# Recognising a Hydrophobic Patch on Elongation Factor 1-Beta

A site that mixes nonpolar side chains with exposed backbone poses a double problem: a binder must cover the greasy surface without stranding polar groups that need hydrogen bonds. Archaeal elongation factor 1-beta presents such a site, with a loop phenylalanine beside a patch of strand residues.

Target sequence: MANEVAVSMKIFLEDQGKMGETIAEISKIVKVNSHKTEDIGFGIKALKIIFLMPDGGGIDELEEKIATVPNVSQAQIEEVSRL

Starting nanobody (VHH) sequence: QVQLQESGGGLVQAGGSLRLSCAASGNSFSDQSMGWYRQAPGKEREFVAAIITGDVTYYADSVKGRFTISRDNAKNTVYLQMNSLKPEDTAVYYCASDTLDYWGQGTQVTVSS

In silico complex, binder last:
């Protein structure tokens, strides 16, 4: 726990109706601690997740992996916090 | 106050192309999500395309692969490039901001067969 960080990430989806499936696929890559939606205009929602990972680098690689999940158009790290 | 003015509509044959522009007056809108709606006679206004902060784009299924939304922040202008137009694309096209409290007066697009 002293060696973990919380990463806040905004996920843009191709199909809003597949949000649950997309969360499940992301959960295979990272330990999703929480998730919510953000209204980004025009009836479109982004997925916001917080996940935990060891403090030792590799965030950019996880971002790239998450960006390759089907239905994910872009993933953006918003905040990294030590626990 | 922000005002939006659409232009670029007109009459075009099926298979043709048009480029719509949406110019904003006032302050920069580079941080705002902008988009296009359209409304055909007797139908509800429908979403066409949006460009979100960070240049992420969204399209209605009916226009994917044919329409492209873009912006030029230096000119406070959003564009909608419409290719492979079909008669079903006939509508008044409206530009809107992410608050949806602001949109223009519309520009008519008519696609003949």
């Amino acid at each position: 726990m002293a060696n973990e960080v919380a990463v806040s990430m905004k996920i843009f989806l191709e199909d809003q109706g597949k949000m649950g499936e997309t969360i499940a696929e992301i959960s295979k890559i990272v330990k999703v601690n929480s998730h919510k939606t953000e209204d980004i205009g025009f009836g479109i929602k982004a997925l916001k997740i917080i996940f935990l990972m060891p403090d030792g680098g590799g965030i950019d690689e996880l971002e790239e992996k998450i960006a390759t999940v089907p239905n994910v158009s872009q993933a953006q790290i918003e905040e990294v916090s030590r626990l | 106050q922000v005002q939006l003015q659409e232009s670029g509509g007109g009459l075009v044959q099926a298979g043709g192309s048009l480029r719509l522009s949406c110019a904003a007056s006032g302050n920069s809108f580079s941080d705002q999500s902008m988009g296009w709606y359209r409304q055909a006679p007797g139908k509800e206004r429908e979403f066409v395309a949006a460009i979100i902060t960070g240049d992420v784009t969204y399209y209605a299924d009916s226009v994917k692969g044919r329409f492209t939304i873009s912006r030029d922040n230096a000119k406070n202008t959003v564009y909608l490039q419409m290719n492979s137009l079909k008669p079903e694309d006939t509508a008044v096209y409206y530009c809107a901001s992410d608050t949806l409290d602001y949109w223009g007066q519309g520009t008519q697009v008519t696609v003949s067969s």

All structures here are computer models, and the effects on binding are predicted from them rather than measured. Numbering runs sequentially along each chain, not by an antibody scheme. Residues belong to the binder unless marked as the target's.

In the starting model, S33, Y37, F47, A50 and D98 surround target F42, while I52 lies against target I40 and V56 against target F12 and Q74. S33 and Y58 hydrogen-bond to the backbone of target I40 and L13, respectively. Each mutant is made from, and compared with, the best design so far, called the baseline.

## 1. S33E+I52V+V56I+Y58L

This mutant's predicted grip on the target is looser than before. It cannot be placed reliably, so its contacts are unknown. The edits replace both S33 in CDR1 and Y58 in CDR2, which bond to target backbone, and resize two nonpolar CDR2 contacts. Lost hydrogen bonds are a plausible cause, but no single edit can be blamed.

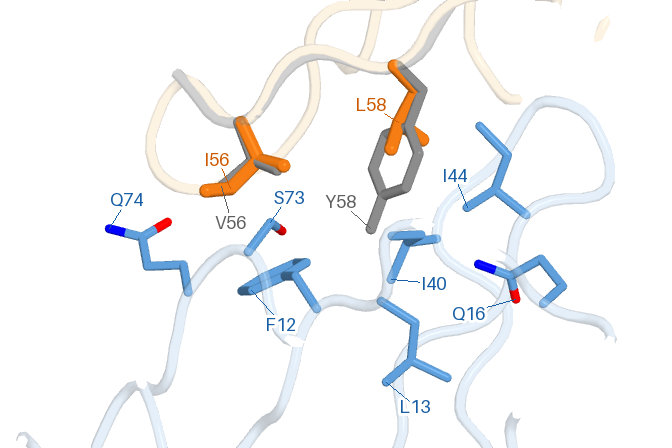
Y58L and V56I laid onto the baseline pose, with old side chains in gray, new ones in orange, and target residues including F12, L13 and Q74 in blue. Here and below, any dashes link polar atoms that lie close in one sampled model; the text counts only contacts that most of the models share.

## 2. D98L

Predicted affinity for the D98L mutant goes down. D98 in CDR3 rests against target F42, and leucine might seem a better partner for an aromatic ring, yet the model finds no dependable pose. Leucine's larger size may fit poorly here; added hydrophobicity alone is not enough.

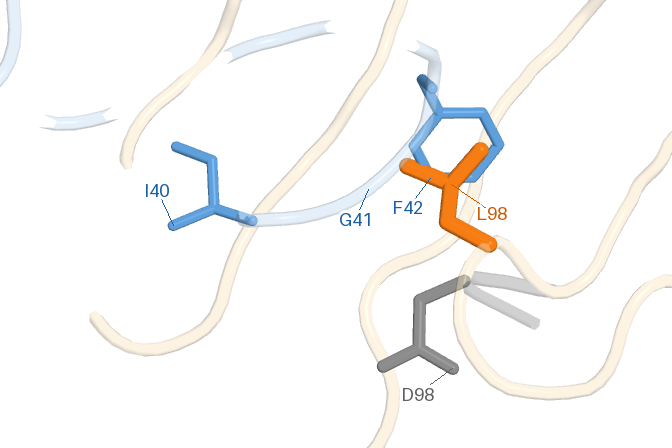
D98L laid onto the baseline pose beside target I40, G41 and F42.

## 3. S33G+V56L+Y58N+A96H

If these edits are introduced, binding is expected to weaken. Glycine removes the S33 hydroxyl, asparagine is much shorter than Y58, and histidine adds bulk in CDR3 where A96 only grazes target F42. Leucine also reshapes the contact with target F12. Any of these could matter, and the pose is too uncertain to distinguish them.

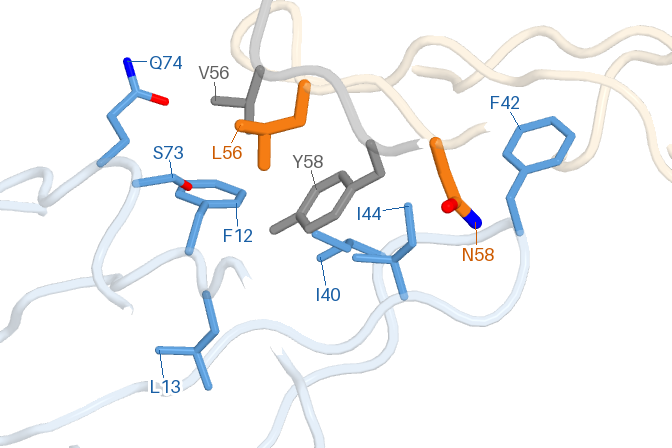
Y58N and V56L with target F12, L13, I44 and Q74.

## 4. G35L+I52V+G54W+A96K

The computed binding call for this combination is a loss. G35 in CDR1 and A96 lie at the fringe of target F42, and G54 in CDR2 at the fringe of target Q74. All three become much larger, while valine shortens the side chain facing target I40. Crowding is a reasonable inference, though no reliable pose confirms it.

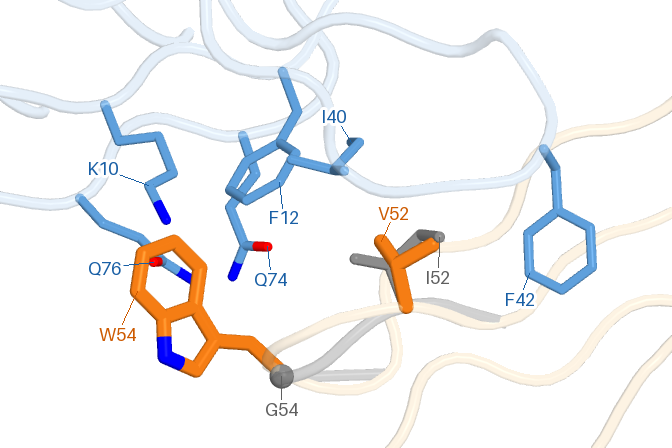
G54W and I52V laid onto the baseline pose near target F12, I40, F42 and Q74.

## 5. Y58L+L100I

The modelled grip of Y58L+L100I is looser than the baseline's. Y58 bonds to the backbone of target L13 and covers target I40 and I44, whereas L100 in CDR3 has no consistent contact. Losing the tyrosine's ring and hydroxyl is therefore the likelier cause, although the edits are not separated and the new pose is unresolved.

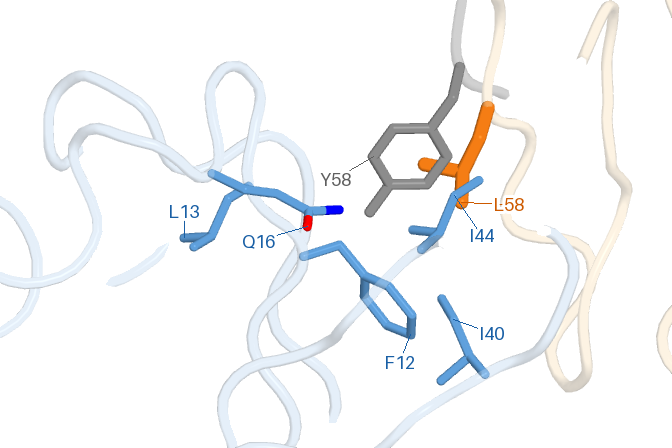
Y58L with target F12, L13, Q16, I40 and I44.

## 6. M34I+G54V

Predicted affinity for M34I+G54V goes up, and this mutant becomes the baseline. Position 34 in CDR1 only brushes target F42 before and after, and V54 makes no steady contact. Elsewhere, I52 gains contact with target F42, while framework F47 loses target I44. The edited residues' own contacts do not explain the gain; their β-branched side chains may instead influence how the loops sit.

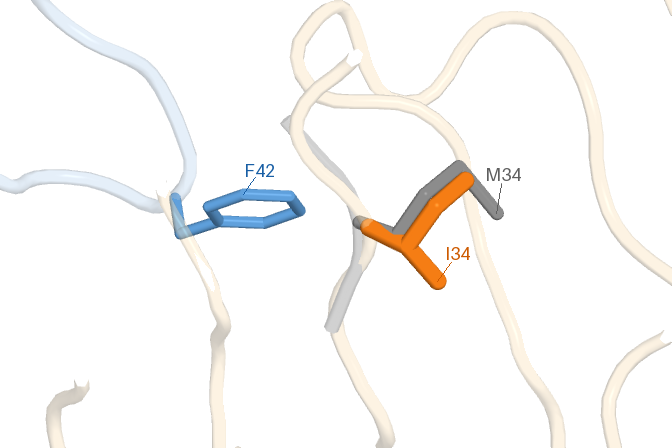
M34I with target F42.

## 7. Q32L+I52Y+D98A+L100G

With these edits in the binder, binding is predicted to improve, and all four are carried forward. Y52 keeps isoleucine's contacts with target I40 and F42 and adds hydrogen bonds to the backbone of target I40 and G41. Tyrosine suits such a surface because it combines a nonpolar ring with a hydroxyl.

A98 still meets target F42, now without a charge beside the ring. G100 gives up a contact with that ring which L100 makes in the preceding baseline, and L32 in CDR1 stays off the interface. Meanwhile V54 gains target F12 and S33 eases away from target F42. The credit belongs to the set as a whole.

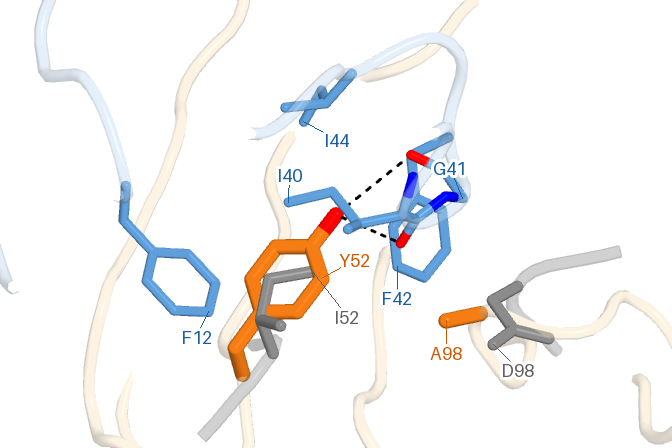
I52Y and D98A with target F12, I40, G41, F42 and I44.

## 8. Y52L

For Y52L, the predicted binding call is a loss. Leucine touches target F12 but loses the backbone hydrogen bonds and the contacts with target I40 and F42. Y58 picks up target I40, which does not compensate. This single edit isolates the value of tyrosine at position 52, probably owed to both its ring and its hydroxyl.

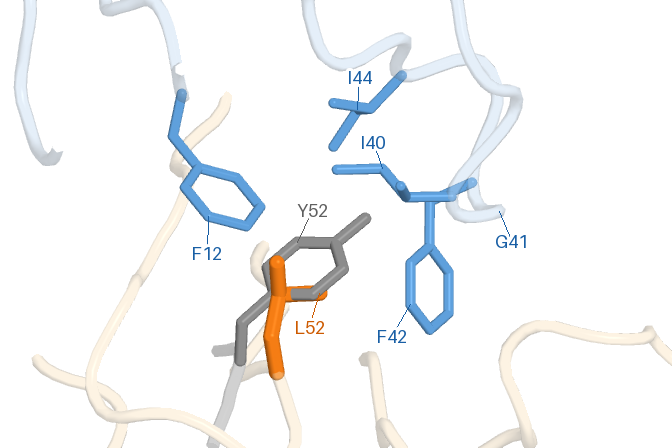
Y52L with target F12, I40, G41, F42 and I44.

## 9. A50L+A96S+S97P+A98F

This mutant's computed grip is far looser than before. A50 in CDR2 and A98 both lie directly against target F42, so larger side chains may fill the space that the ring needs. Proline could also distort CDR3, where positions 96 and 97 only skim that ring. With no trustworthy pose, both explanations remain inferences.

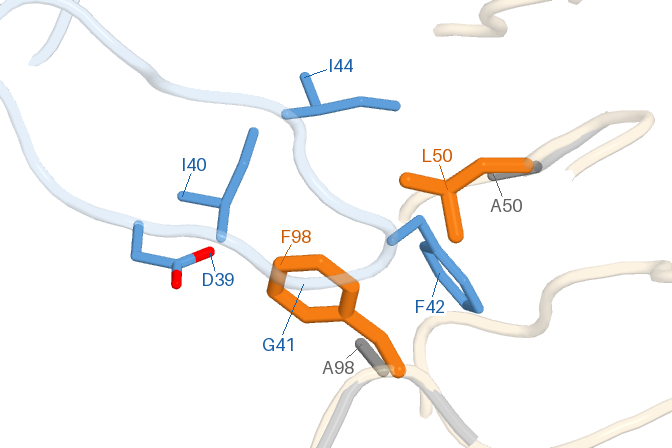
A98F and A50L laid onto the baseline pose near target I40, G41, F42 and I44.

## 10. S97A

Predicted affinity for S97A goes down. Serine and alanine alike make only marginal contact with target F42, so the contacts do not explain the result. The serine hydroxyl may help to support the shape of CDR3.

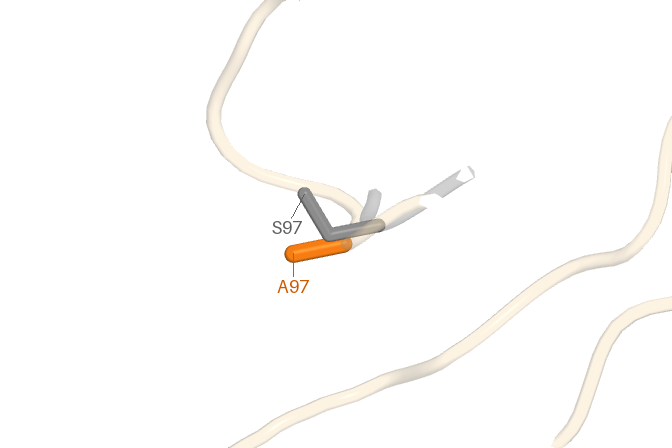
S97A, with no target residue close enough to be drawn.

## 11. I34H+V54H+V56L+A96Y

If these edits are introduced, binding is expected to weaken greatly. V54 and V56 form a compact nonpolar surface against target F12 and Q74, which histidine and leucine would reshape. I34H and A96Y put rings at positions on the margin of target F42. The model settles on no pose, and the damage cannot be assigned to either region.

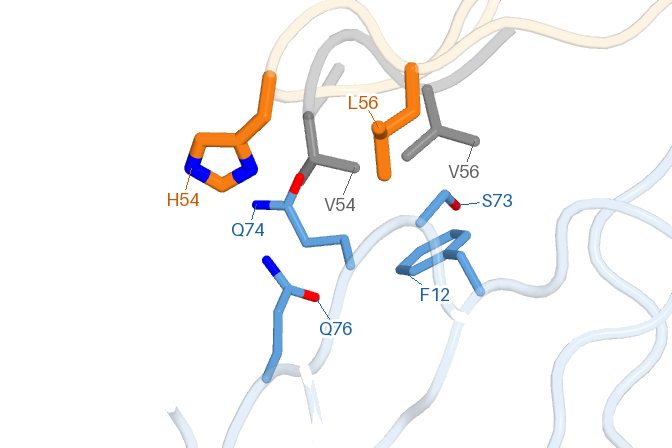
V56L and V54H laid onto the baseline pose beside target F12, S73, Q74 and Q76.

## 12. S33G+I34L+A50G+Y58K

The computed call for this mutant is a large loss of binding. A50G removes a methyl group that meets target F42, and the CDR1 edits alter residues at that ring's periphery. Y58K substitutes a flexible cation for the tyrosine that bonds to target L13 and covers target I44. No credible pose emerges, perhaps because several supports go at once.

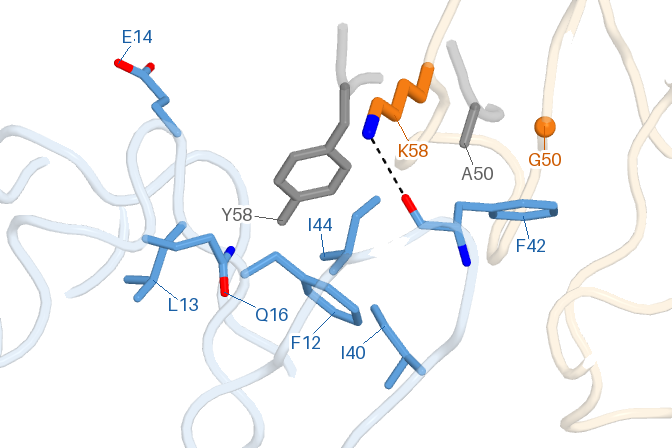
Y58K and A50G with target L13, I40, F42 and I44.

## 13. S33D

The S33D mutant's predicted grip is tighter than before, and the edit joins the baseline. Aspartate, like the serine it replaces, only grazes target F42, and no salt bridge appears. Y52, however, gains contact with target F12. The benefit may therefore be indirect, arising from a small adjustment of the neighbouring CDR2.

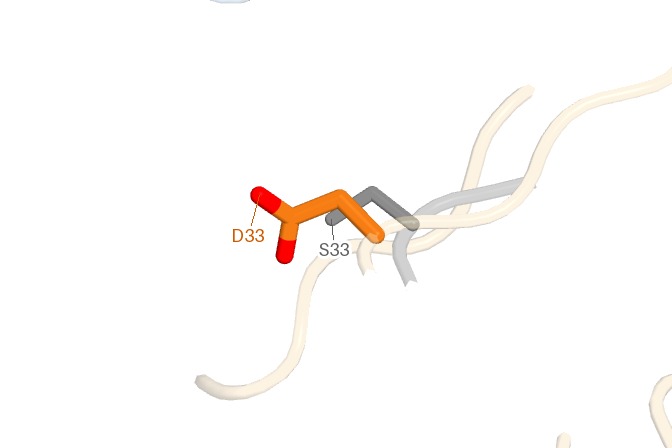
S33D, with no target residue near enough to be shown.

## 14. D31E+T53V

Predicted affinity for D31E+T53V stays about the same, and neither edit is kept. Position 31 in CDR1 and position 53 in CDR2 have no steady contact before or after, which probably explains why these modest changes are tolerated.

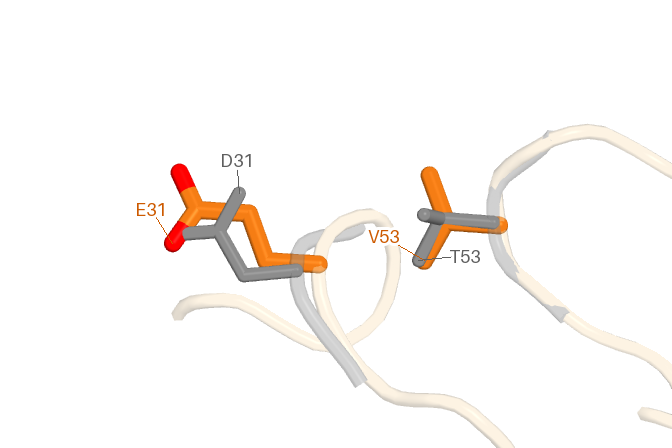
D31E and T53V, with no target residue close enough to appear.

## 15. D33E+G35S+Y58F+A98G

With these edits, binding is predicted to weaken sharply. Phenylalanine keeps the Y58 ring but lacks the hydroxyl that presumably bonds to target L13. Around target F42, A98G removes a contacting methyl group, while D33E and G35S add bulk. The pose is uncertain, and the accompanying edits prevent attributing the loss to the hydroxyl alone.

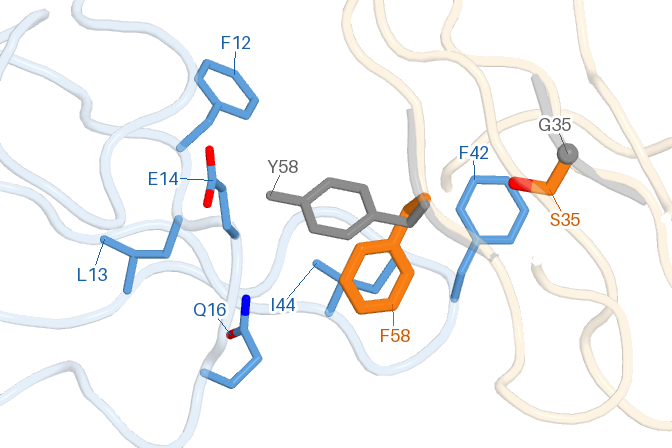
Y58F and G35S laid onto the baseline pose near target F12, L13, F42 and I44.

## 16. Y52T+Y58G

The predicted binding call for Y52T+Y58G is a large loss. Both tyrosines that bond to target backbone are removed. Threonine has a hydroxyl but much less reach, and glycine has no side chain to cover target I44. The mutant cannot be positioned with confidence, consistent with these tyrosines acting as anchors.

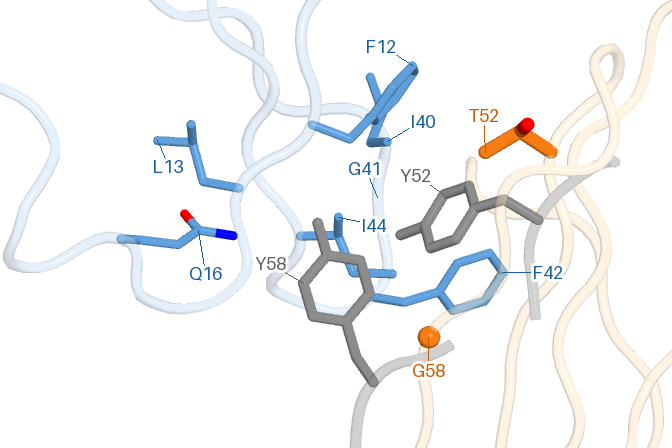
Y52T and Y58G with target L13, I40, G41, F42 and I44.

## What this target wants from a binder

The best design is mutant 13, which carries Q32L+S33D+M34I+I52Y+G54V+D98A+L100G. Its predicted binding is far better than that of the starting nanobody, although confidence in its modelled interface is only moderate.

Final sequence: QVQLQESGGGLVQAGGSLRLSCAASGNSFSDLDIGWYRQAPGKEREFVAAIYTVDVTYYADSVKGRFTISRDNAKNTVYLQMNSLKPEDTAVYYCASATGDYWGQGTQVTVSS

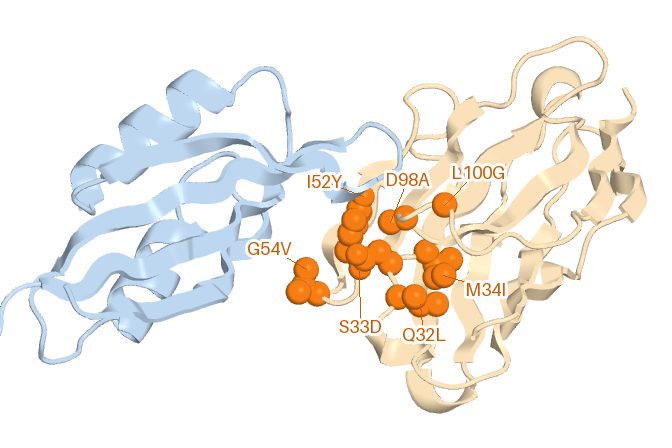
The final complex, with the target in pale blue, the binder in pale orange, and side chains that differ from the start as orange spheres.

The predictions favor a pocket for target F42 built from aromatic residues, including framework Y37 and F47, and small alanines at positions 50 and 98. Beside it, valines at 54 and 56 cover target F12 and Q74. Tyrosines address the site's mixed chemistry by covering nonpolar surface while bonding to backbone: Y52 at target I40 and G41, and Y58 at target L13. The evidence for Y52 is direct, whereas Y58 is only replaced alongside other edits, always with a predicted loss.

At the rim, the predictions favor aspartate over serine at 33 and serine over alanine at 97, though neither makes much contact. They disfavor leucine at 52 or 98, and combinations that remove either tyrosine, enlarge the small residues at 35, 50 and 96, or reduce the pocket alanines to glycine.